# Side-chain replacements in a nanobody against a methyltransferase type 11 domain-containing protein

The target is a methyltransferase type 11 domain-containing protein: MQYDHVDYCQRVDQLGNFATASASLIYACHVLEHFSRWDYTKVLKEWHRVLEPGGVLRLSVPDFAACAKLYYEEGLQSGLTGLVGLVVGGQRDQYDFHGMIFDEQILTGSLLEVGFTSVRPWDWRHVEHGQIDDYSQAYLPHMDKEHGLLMSLNLEATA

The starting binder is this nanobody, numbered sequentially along its chain: QVQLVESGGGLVQAGGSLRLSCAASGYVDGIDAMGWFRQAPGKEREGVAAMWLVFRVLLYADSVKGRFTISRDKGKNTVYLQMDSLKPEDTATYYCAASVRDPNDELYTHWGQGTQVTVSS

Structure prediction before any mutation:
Amino acid sequence: MQYDHVDYCQRVDQLGNFATASASLIYACHVLEHFSRWDYTKVLKEWHRVLEPGGVLRLSVPDFAACAKLYYEEGLQSGLTGLVGLVVGGQRDQYDFHGMIFDEQILTGSLLEVGFTSVRPWDWRHVEHGQIDDYSQAYLPHMDKEHGLLMSLNLEATA
Amino acid sequence: QVQLVESGGGLVQAGGSLRLSCAASGYVDGIDAMGWFRQAPGKEREGVAAMWLVFRVLLYADSVKGRFTISRDKGKNTVYLQMDSLKPEDTATYYCAASVRDPNDELYTHWGQGTQVTVSS
Repeated sequence: MQYDHVDYCQRVDQLGNFATASASLIYACHVLEHFSRWDYTKVLKEWHRVLEPGGVLRLSVPDFAACAKLYYEEGLQSGLTGLVGLVVGGQRDQYDFHGMIFDEQILTGSLLEVGFTSVRPWDWRHVEHGQIDDYSQAYLPHMDKEHGLLMSLNLEATA
Repeated sequence: QVQLVESGGGLVQAGGSLRLSCAASGYVDGIDAMGWFRQAPGKEREGVAAMWLVFRVLLYADSVKGRFTISRDKGKNTVYLQMDSLKPEDTATYYCAASVRDPNDELYTHWGQGTQVTVSS
């Protein structure tokens, strides 16, 4: 199967008139990392365009710093167990590949460069949609939200 | 050709909840996104919430943020709008809409028939 990043960018980074109706919140959970290192800023620019002034972009992406911390601290016994999918995606279809890796510095820098302000972490326990379990709540060991390490970088910013 | 079937509207007391459903059929491979719009008498139609189906990108209007939740069934082209803490100002005809890319790669919006939501005080 051949993956076409051009079609991918056109489908997600082109929200069209459907989404231009004054969005005050865009929530994208484990989406941005699927774009290449050359294309993800185009996606951020489109999301910035769609948001009304003062609107919020809320993001969750795999946290490379968390992956590195876990690998360094436990890699002698576990190796890459539980980390491969976070880094390169599940790879089960043409949309399940990661094209970019984020840490807080890169993601914050990209958000500011596009024109967002007030980049800050967000806590899934304090948002309304946090009652729905998704990858913004991805911990290792699996589902250990009390004692595990959060593997998602959760940042939001104001348009 | 896309077909959208809406359900779940009705009359509810303020503070109550309703769940709207929109099932898409037909040319579903062309649907990029689905969402909800509403129009009250004498007002312009406004967007409420939308979801992109390949990747889960969710959009909400300010007036419903924190009270309404858009979701979908896994593996189905059905989206839901869970409406909680309903207010009289939420009274409107609610339309399901799909952003459809035809085989010539042209984007258009397909609209459902609409379902009435009435919130009494």

All structures and binding effects described here are computed predictions, not measurements.

## D105L

So here's the deal with the D105L variant: it is predicted to bind the target worse. Asp105, in the binder's CDR3 loop, has no steady contact with the target, and with leucine there the model cannot place the binder reliably. Exposing a greasy side chain in a polar loop may be unfavorable, but no lost contact explains the result. The starting design remains the running best.

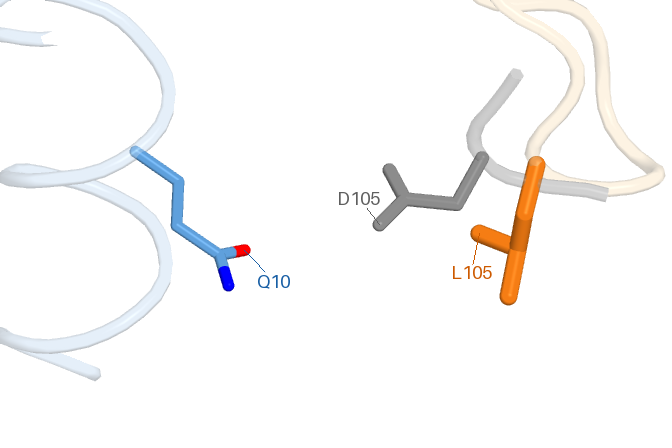
D105L overlaid on the earlier design's pose near target Gln10, with the old side chain in gray, the new one in orange and target residues in blue. These views use one predicted model apiece and draw its polar contacts as dashes; the text goes by what most predictions agree on, which may be fewer bonds.

## M34Y

Relative to the running best, M34Y makes the predicted interaction neither stronger nor weaker. Met34 in the binder's CDR1 only grazes target Phe18, and the larger tyrosine only grazes target Leu15. Elsewhere, binder Trp52 gains contact with target Arg11, including a hydrogen bond to its backbone, while binder Phe55 trades target Tyr95 for Tyr3. Position 34 seems too peripheral for the ring to help, and methionine stays.

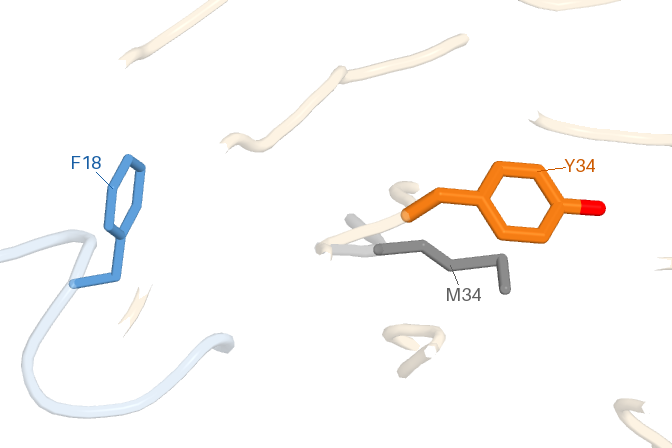
M34Y in the binder, shown with target Phe18.

## L107D

L107D is expected to leave binding about as it is. Leu107 in the binder's CDR3 brushes target Gly16, whereas aspartate lies against target Arg11 and forms a salt bridge with it. Binder Phe37 and Trp111 now reach Gly16, but binder Trp52 loses target Leu15.

A new salt bridge looks attractive, yet both charges must give up some water to form it. That cost, along with the lost hydrophobic contact, may cancel the gain. The replacement is not kept.

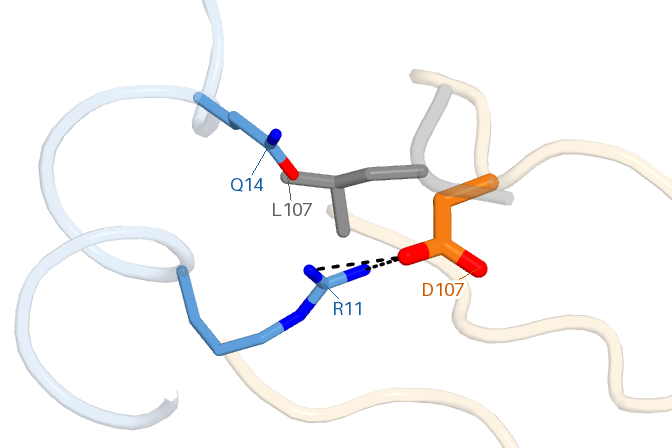
L107D with target Arg11 and Gln14, the old binder overlaid on the new pose.

## S99T

The S99T variant comes out about level with the running best in predicted binding. Ser99 in the binder's CDR3 rests against target Phe18. Threonine, which keeps the hydroxyl and adds a methyl group, instead touches target Leu15 and hydrogen bonds to the backbone of Gln14. Binder Ala50 also picks up Leu15. This looks like an even exchange of partners, and serine stays.

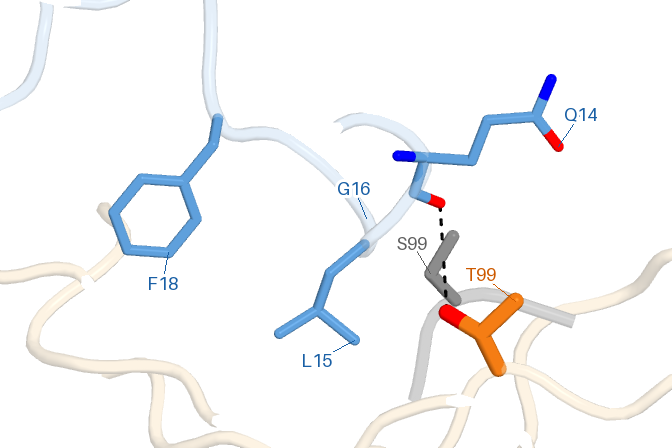
S99T beside target Gln14, Leu15, Gly16 and Phe18.

## Y108F

Compared with the running best, Y108F makes the modelled interaction weaker. Tyr108 in the binder's CDR3 holds no lasting contact with the target, and removing its hydroxyl leaves the complex without a trustworthy pose. The contacts offer no explanation, and the starting design is still the running best.

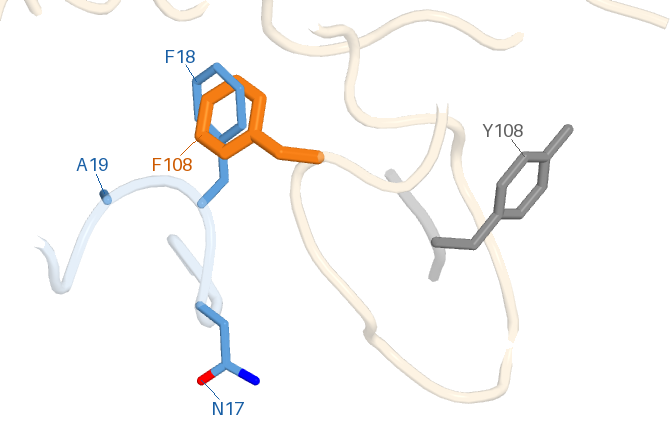
Y108F overlaid on the earlier design's pose, near target Asn17, Phe18 and Ala19.

## V57F and E106G

Together, V57F and E106G are expected to improve binding. Val57 in the binder's CDR2 touches target Val31 and Trp47. Phenylalanine keeps both and extends to Val12, Leu15, Ile26 and Ala28, a hydrophobic pocket well suited to a large nonpolar ring. In CDR3, neither Glu106 nor the glycine that replaces it engages the target steadily.

The pose also shifts. Binder Arg56 settles against target Tyr27 and Cys29 and forms a backbone-to-backbone hydrogen bond with Cys29. Meanwhile, binder Phe55 loses target Tyr95, binder Lys65 loses Leu25, and binder Asp62 gives up a hydrogen bond to Ser24.

Filling the pocket is a plausible reason for the gain, but glycine also removes a charge and loosens CDR3, so neither replacement can take sole credit. Both carry forward into the new running best.

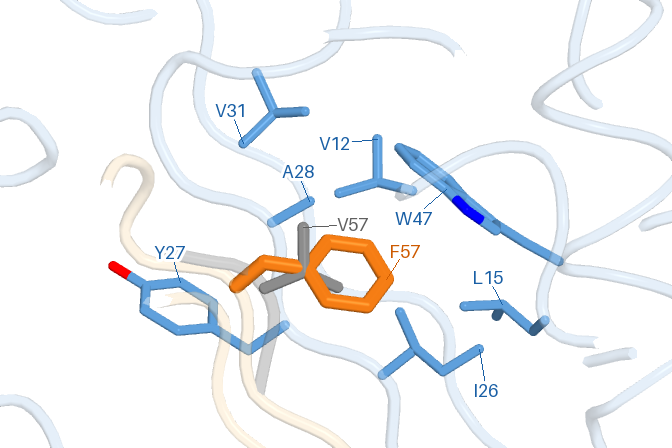
V57F among target Val12, Leu15, Ile26, Ala28, Val31 and Trp47.

## L59M

Here's the deal with L59M: its predicted binding is far worse. Leu59 in the binder's CDR2 nestles against target Phe18, Ala23 and Ile26. With methionine, the model no longer finds a dependable binding arrangement. Both side chains are hydrophobic and similar in size, but methionine is unbranched and more flexible, which suggests that this site depends on leucine's shape. Leucine stays.

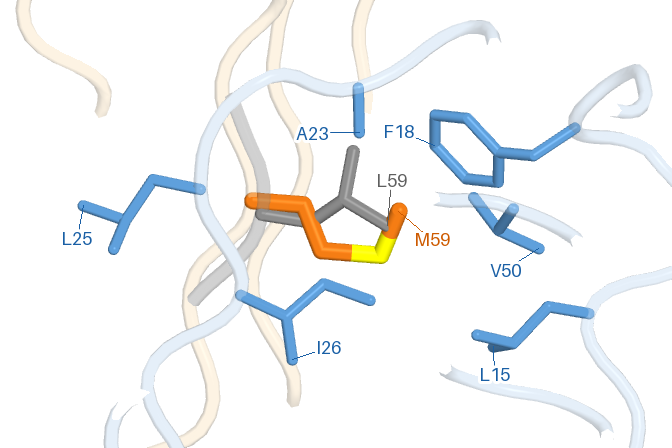
L59M with the surrounding target residues, including Phe18, Ala23 and Ile26.

## T109S

Relative to the running best, T109S weakens the predicted interaction. Thr109 in the binder's CDR3 hydrogen bonds to target Asn17, while serine keeps no steady contact despite having a hydroxyl of its own. Threonine's methyl group may help hold that hydroxyl in position.

Binder Ser99 and Val100 gain hydrogen bonds to target Arg11, and binder Leu107 reaches Gln14, but binder Val54 loses target Tyr95. The new contacts apparently do not make up the difference, and threonine is retained.

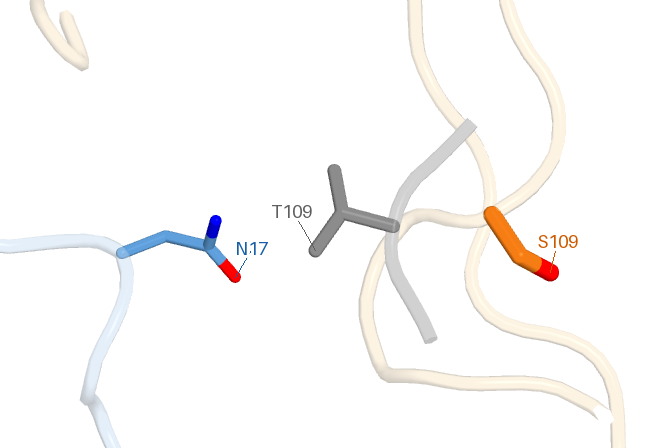
T109S next to target Asn17.

## F57L and L107E

The pairing of F57L and L107E is expected to weaken binding. At binder position 57, leucine keeps target Ala28 and Trp47 but loses Val12, Leu15, Ile26 and Val31. At position 107, glutamate turns leucine's contact with target Arg11 into a salt bridge. Binder Phe37 also loses target Asn17, and binder Arg56 loses Tyr27.

An underfilled pocket is the likelier culprit, since an acidic residue at 107 was neutral earlier. That was a different side chain in a different pose, though, so the two effects cannot be separated. Neither replacement is kept.

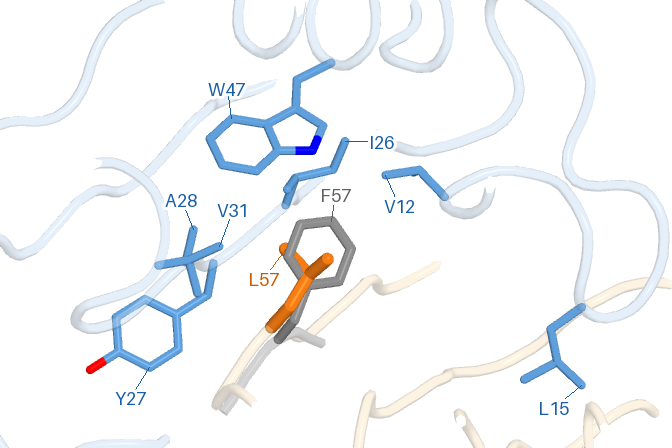
F57L in the target pocket lined by Val12, Leu15, Ile26, Ala28, Val31 and Trp47.

## Y108F

This time the Y108F variant is predicted to bind the target far better. In the running best, binder Tyr108 still has no steady partner. Phenylalanine lies against target Asn17 and Phe18, and its backbone hydrogen bonds to Asn17. Elsewhere, the backbone of binder Ala61 bonds to target Ser24, binder Arg101 reaches Tyr95, and binder Leu107 meets Gly16.

The same replacement was unfavorable in the starting design, so losing the hydroxyl is not helpful in itself. The difference is that the binder now carries Phe57 and Gly106. The shifted pose or a more flexible CDR3 may let the ring settle beside target Phe18. This variant becomes the running best.

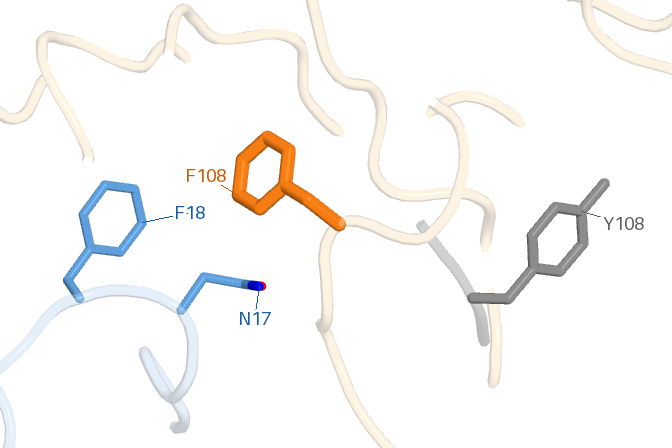
Y108F with target Asn17 and Phe18, the old binder overlaid on the new pose.

## R56L

Against the running best, R56L makes the computed interaction stronger. Arg56 in the binder's CDR2 touches target Cys29 and Asp134 and forms a salt bridge with the latter. Leucine gives up that bridge but keeps the backbone hydrogen bond with Cys29, and it fits against target Tyr27, Ile132 and Asp134. With aromatic and aliphatic neighbors, this spot may reward nonpolar contact more than charge pairing.

The surroundings adjust too. Binder Trp52 gains target Phe18, the backbone of binder Val54 bonds to Gln10, and binder Arg101 gains Cys9 while losing a hydrogen bond to Tyr95. Binder Phe55 loses target Cys9 and Val31. Leu56 joins the running best.

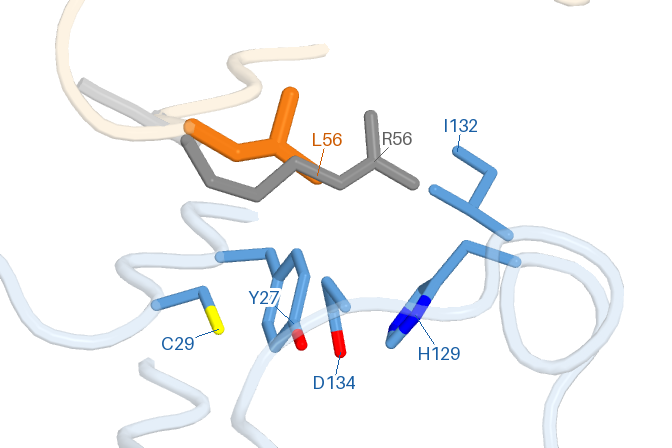
R56L among target Tyr27, Cys29, His129, Ile132 and Asp134.

## F57S

F57S is expected to weaken binding sharply. Binder Phe57 spans the target pocket from Val12 and Leu15 to Val31 and Trp47, and with serine no reliable pose emerges. A small polar side chain would leave that hydrophobic space largely empty. Because this replacement comes alone, it is the clearest evidence that the design depends on the ring, which stays.

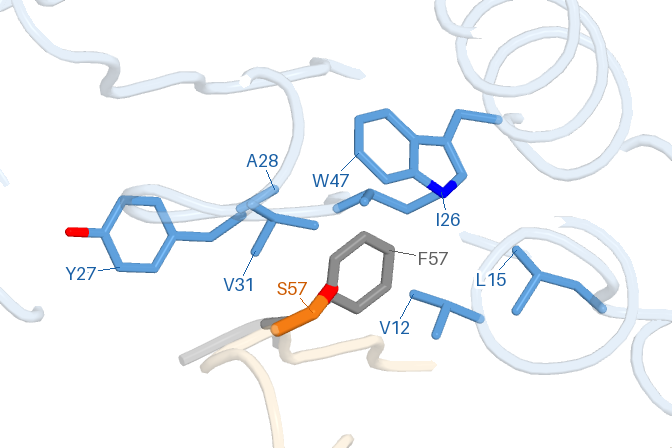
F57S in the pocket formed by target Val12, Leu15, Ile26, Ala28, Val31 and Trp47.

## D105S

So here's the deal with D105S: predicted binding is about the same. In the running best, binder Asp105 only skims target Arg11 and Gln14, and serine does likewise. The negative charge therefore seems dispensable. Given leucine's poorer showing in the starting design, this position may simply prefer a small polar residue. Aspartate is retained.

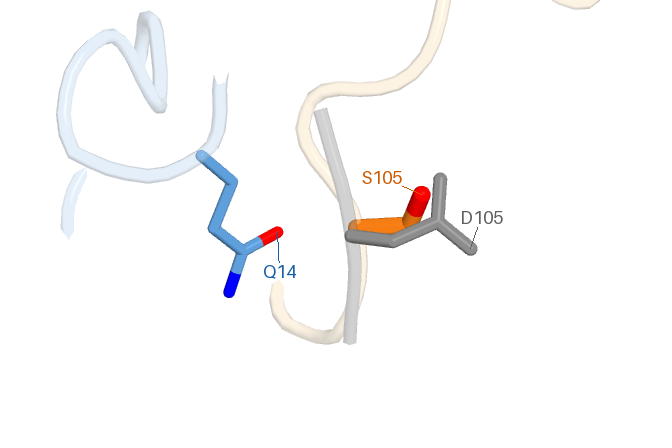
D105S near target Gln14.

## L59S

Relative to the running best, L59S makes the predicted interaction far weaker. Binder Leu59 still sits against target Phe18, Ala23 and Ile26, and with serine the model cannot settle on a complex. Serine lacks the nonpolar bulk to cover that patch. Methionine had the bulk and also fared badly, so size and shape both appear to matter. Leucine stays.

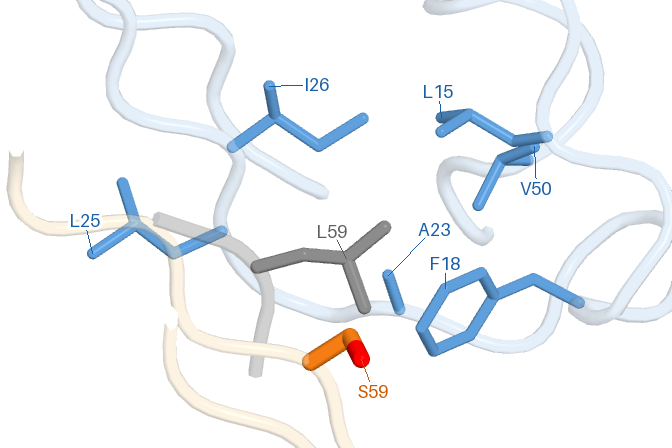
L59S with nearby target residues, including Phe18, Ala23 and Ile26.

## N104Y

N104Y is expected to weaken binding. Asn104 in the binder's CDR3 lightly touches target Arg11 and Gln14, while tyrosine leans fully against Arg11. Binder Trp52 gains a hydrogen bond to the Arg11 backbone, and binder Phe55 gains target Tyr95 and Asp96.

However, binder Arg101 loses target Cys9, and the backbone of binder Gly106 loses its hydrogen bond to Gln14. The bulky ring may gain its own contact by pulling the loop out of a better arrangement. It is not kept.

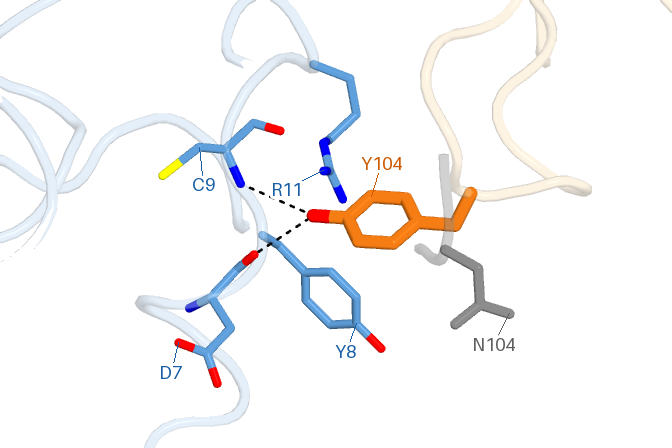
N104Y near target Asp7, Tyr8, Cys9 and Arg11.

## What this target wants from a binder

The best design overall carries R56L, V57F, E106G and Y108F. It is predicted to bind far better than the starting nanobody, with a confidently modelled interface.

Its sequence is: QVQLVESGGGLVQAGGSLRLSCAASGYVDGIDAMGWFRQAPGKEREGVAAMWLVFLFLLYADSVKGRFTISRDKGKNTVYLQMDSLKPEDTATYYCAASVRDPNDGLFTHWGQGTQVTVSS

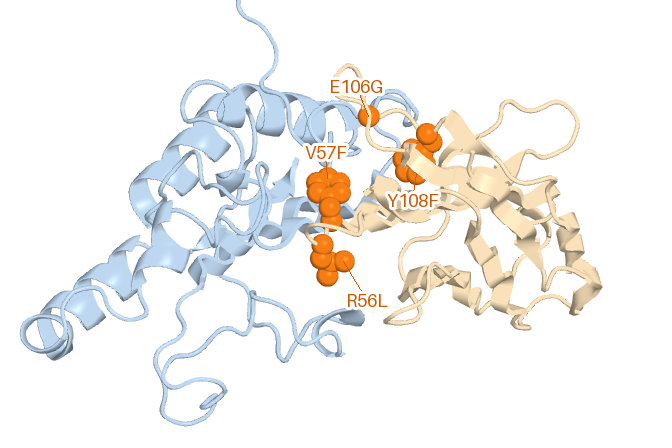
The final complex, with the target in pale blue, the binder in pale orange and side chains that differ from the start as orange spheres.

The predictions favor an interface built around the binder's CDR2. Backbone hydrogen bonds from binder Leu56, Leu58 and Tyr60 run along the target's strand from Ser24 to Cys29, with hydrophobic side chains anchoring the pairing. Position 57 wants a large nonpolar ring for the pocket around target Val31 and Trp47. Position 59 wants branched leucine against target Phe18, Ala23 and Ile26. At 56, leucine beside target Tyr27 and Ile132 is preferred to a salt-bridging arginine.

Target Phe18 is another focus, contacted by binder Phe37, Ala50, Trp52 and Phe108. Phenylalanine at 108 is favored only in the design that already has Phe57 and Gly106. The binder's CDR3 also uses its backbone, at Pro103, Gly106 and Phe108, to hydrogen bond with target Arg11, Gln14 and Asn17.

The predictions argue against shrinking Phe57, swapping Leu59 for methionine or serine, trimming Thr109 to serine, and placing tyrosine at 104 or leucine at 105. Salt bridges from position 107 to target Arg11 bring no predicted gain. What the models favor most is close hydrophobic fit, supported by backbone hydrogen bonds.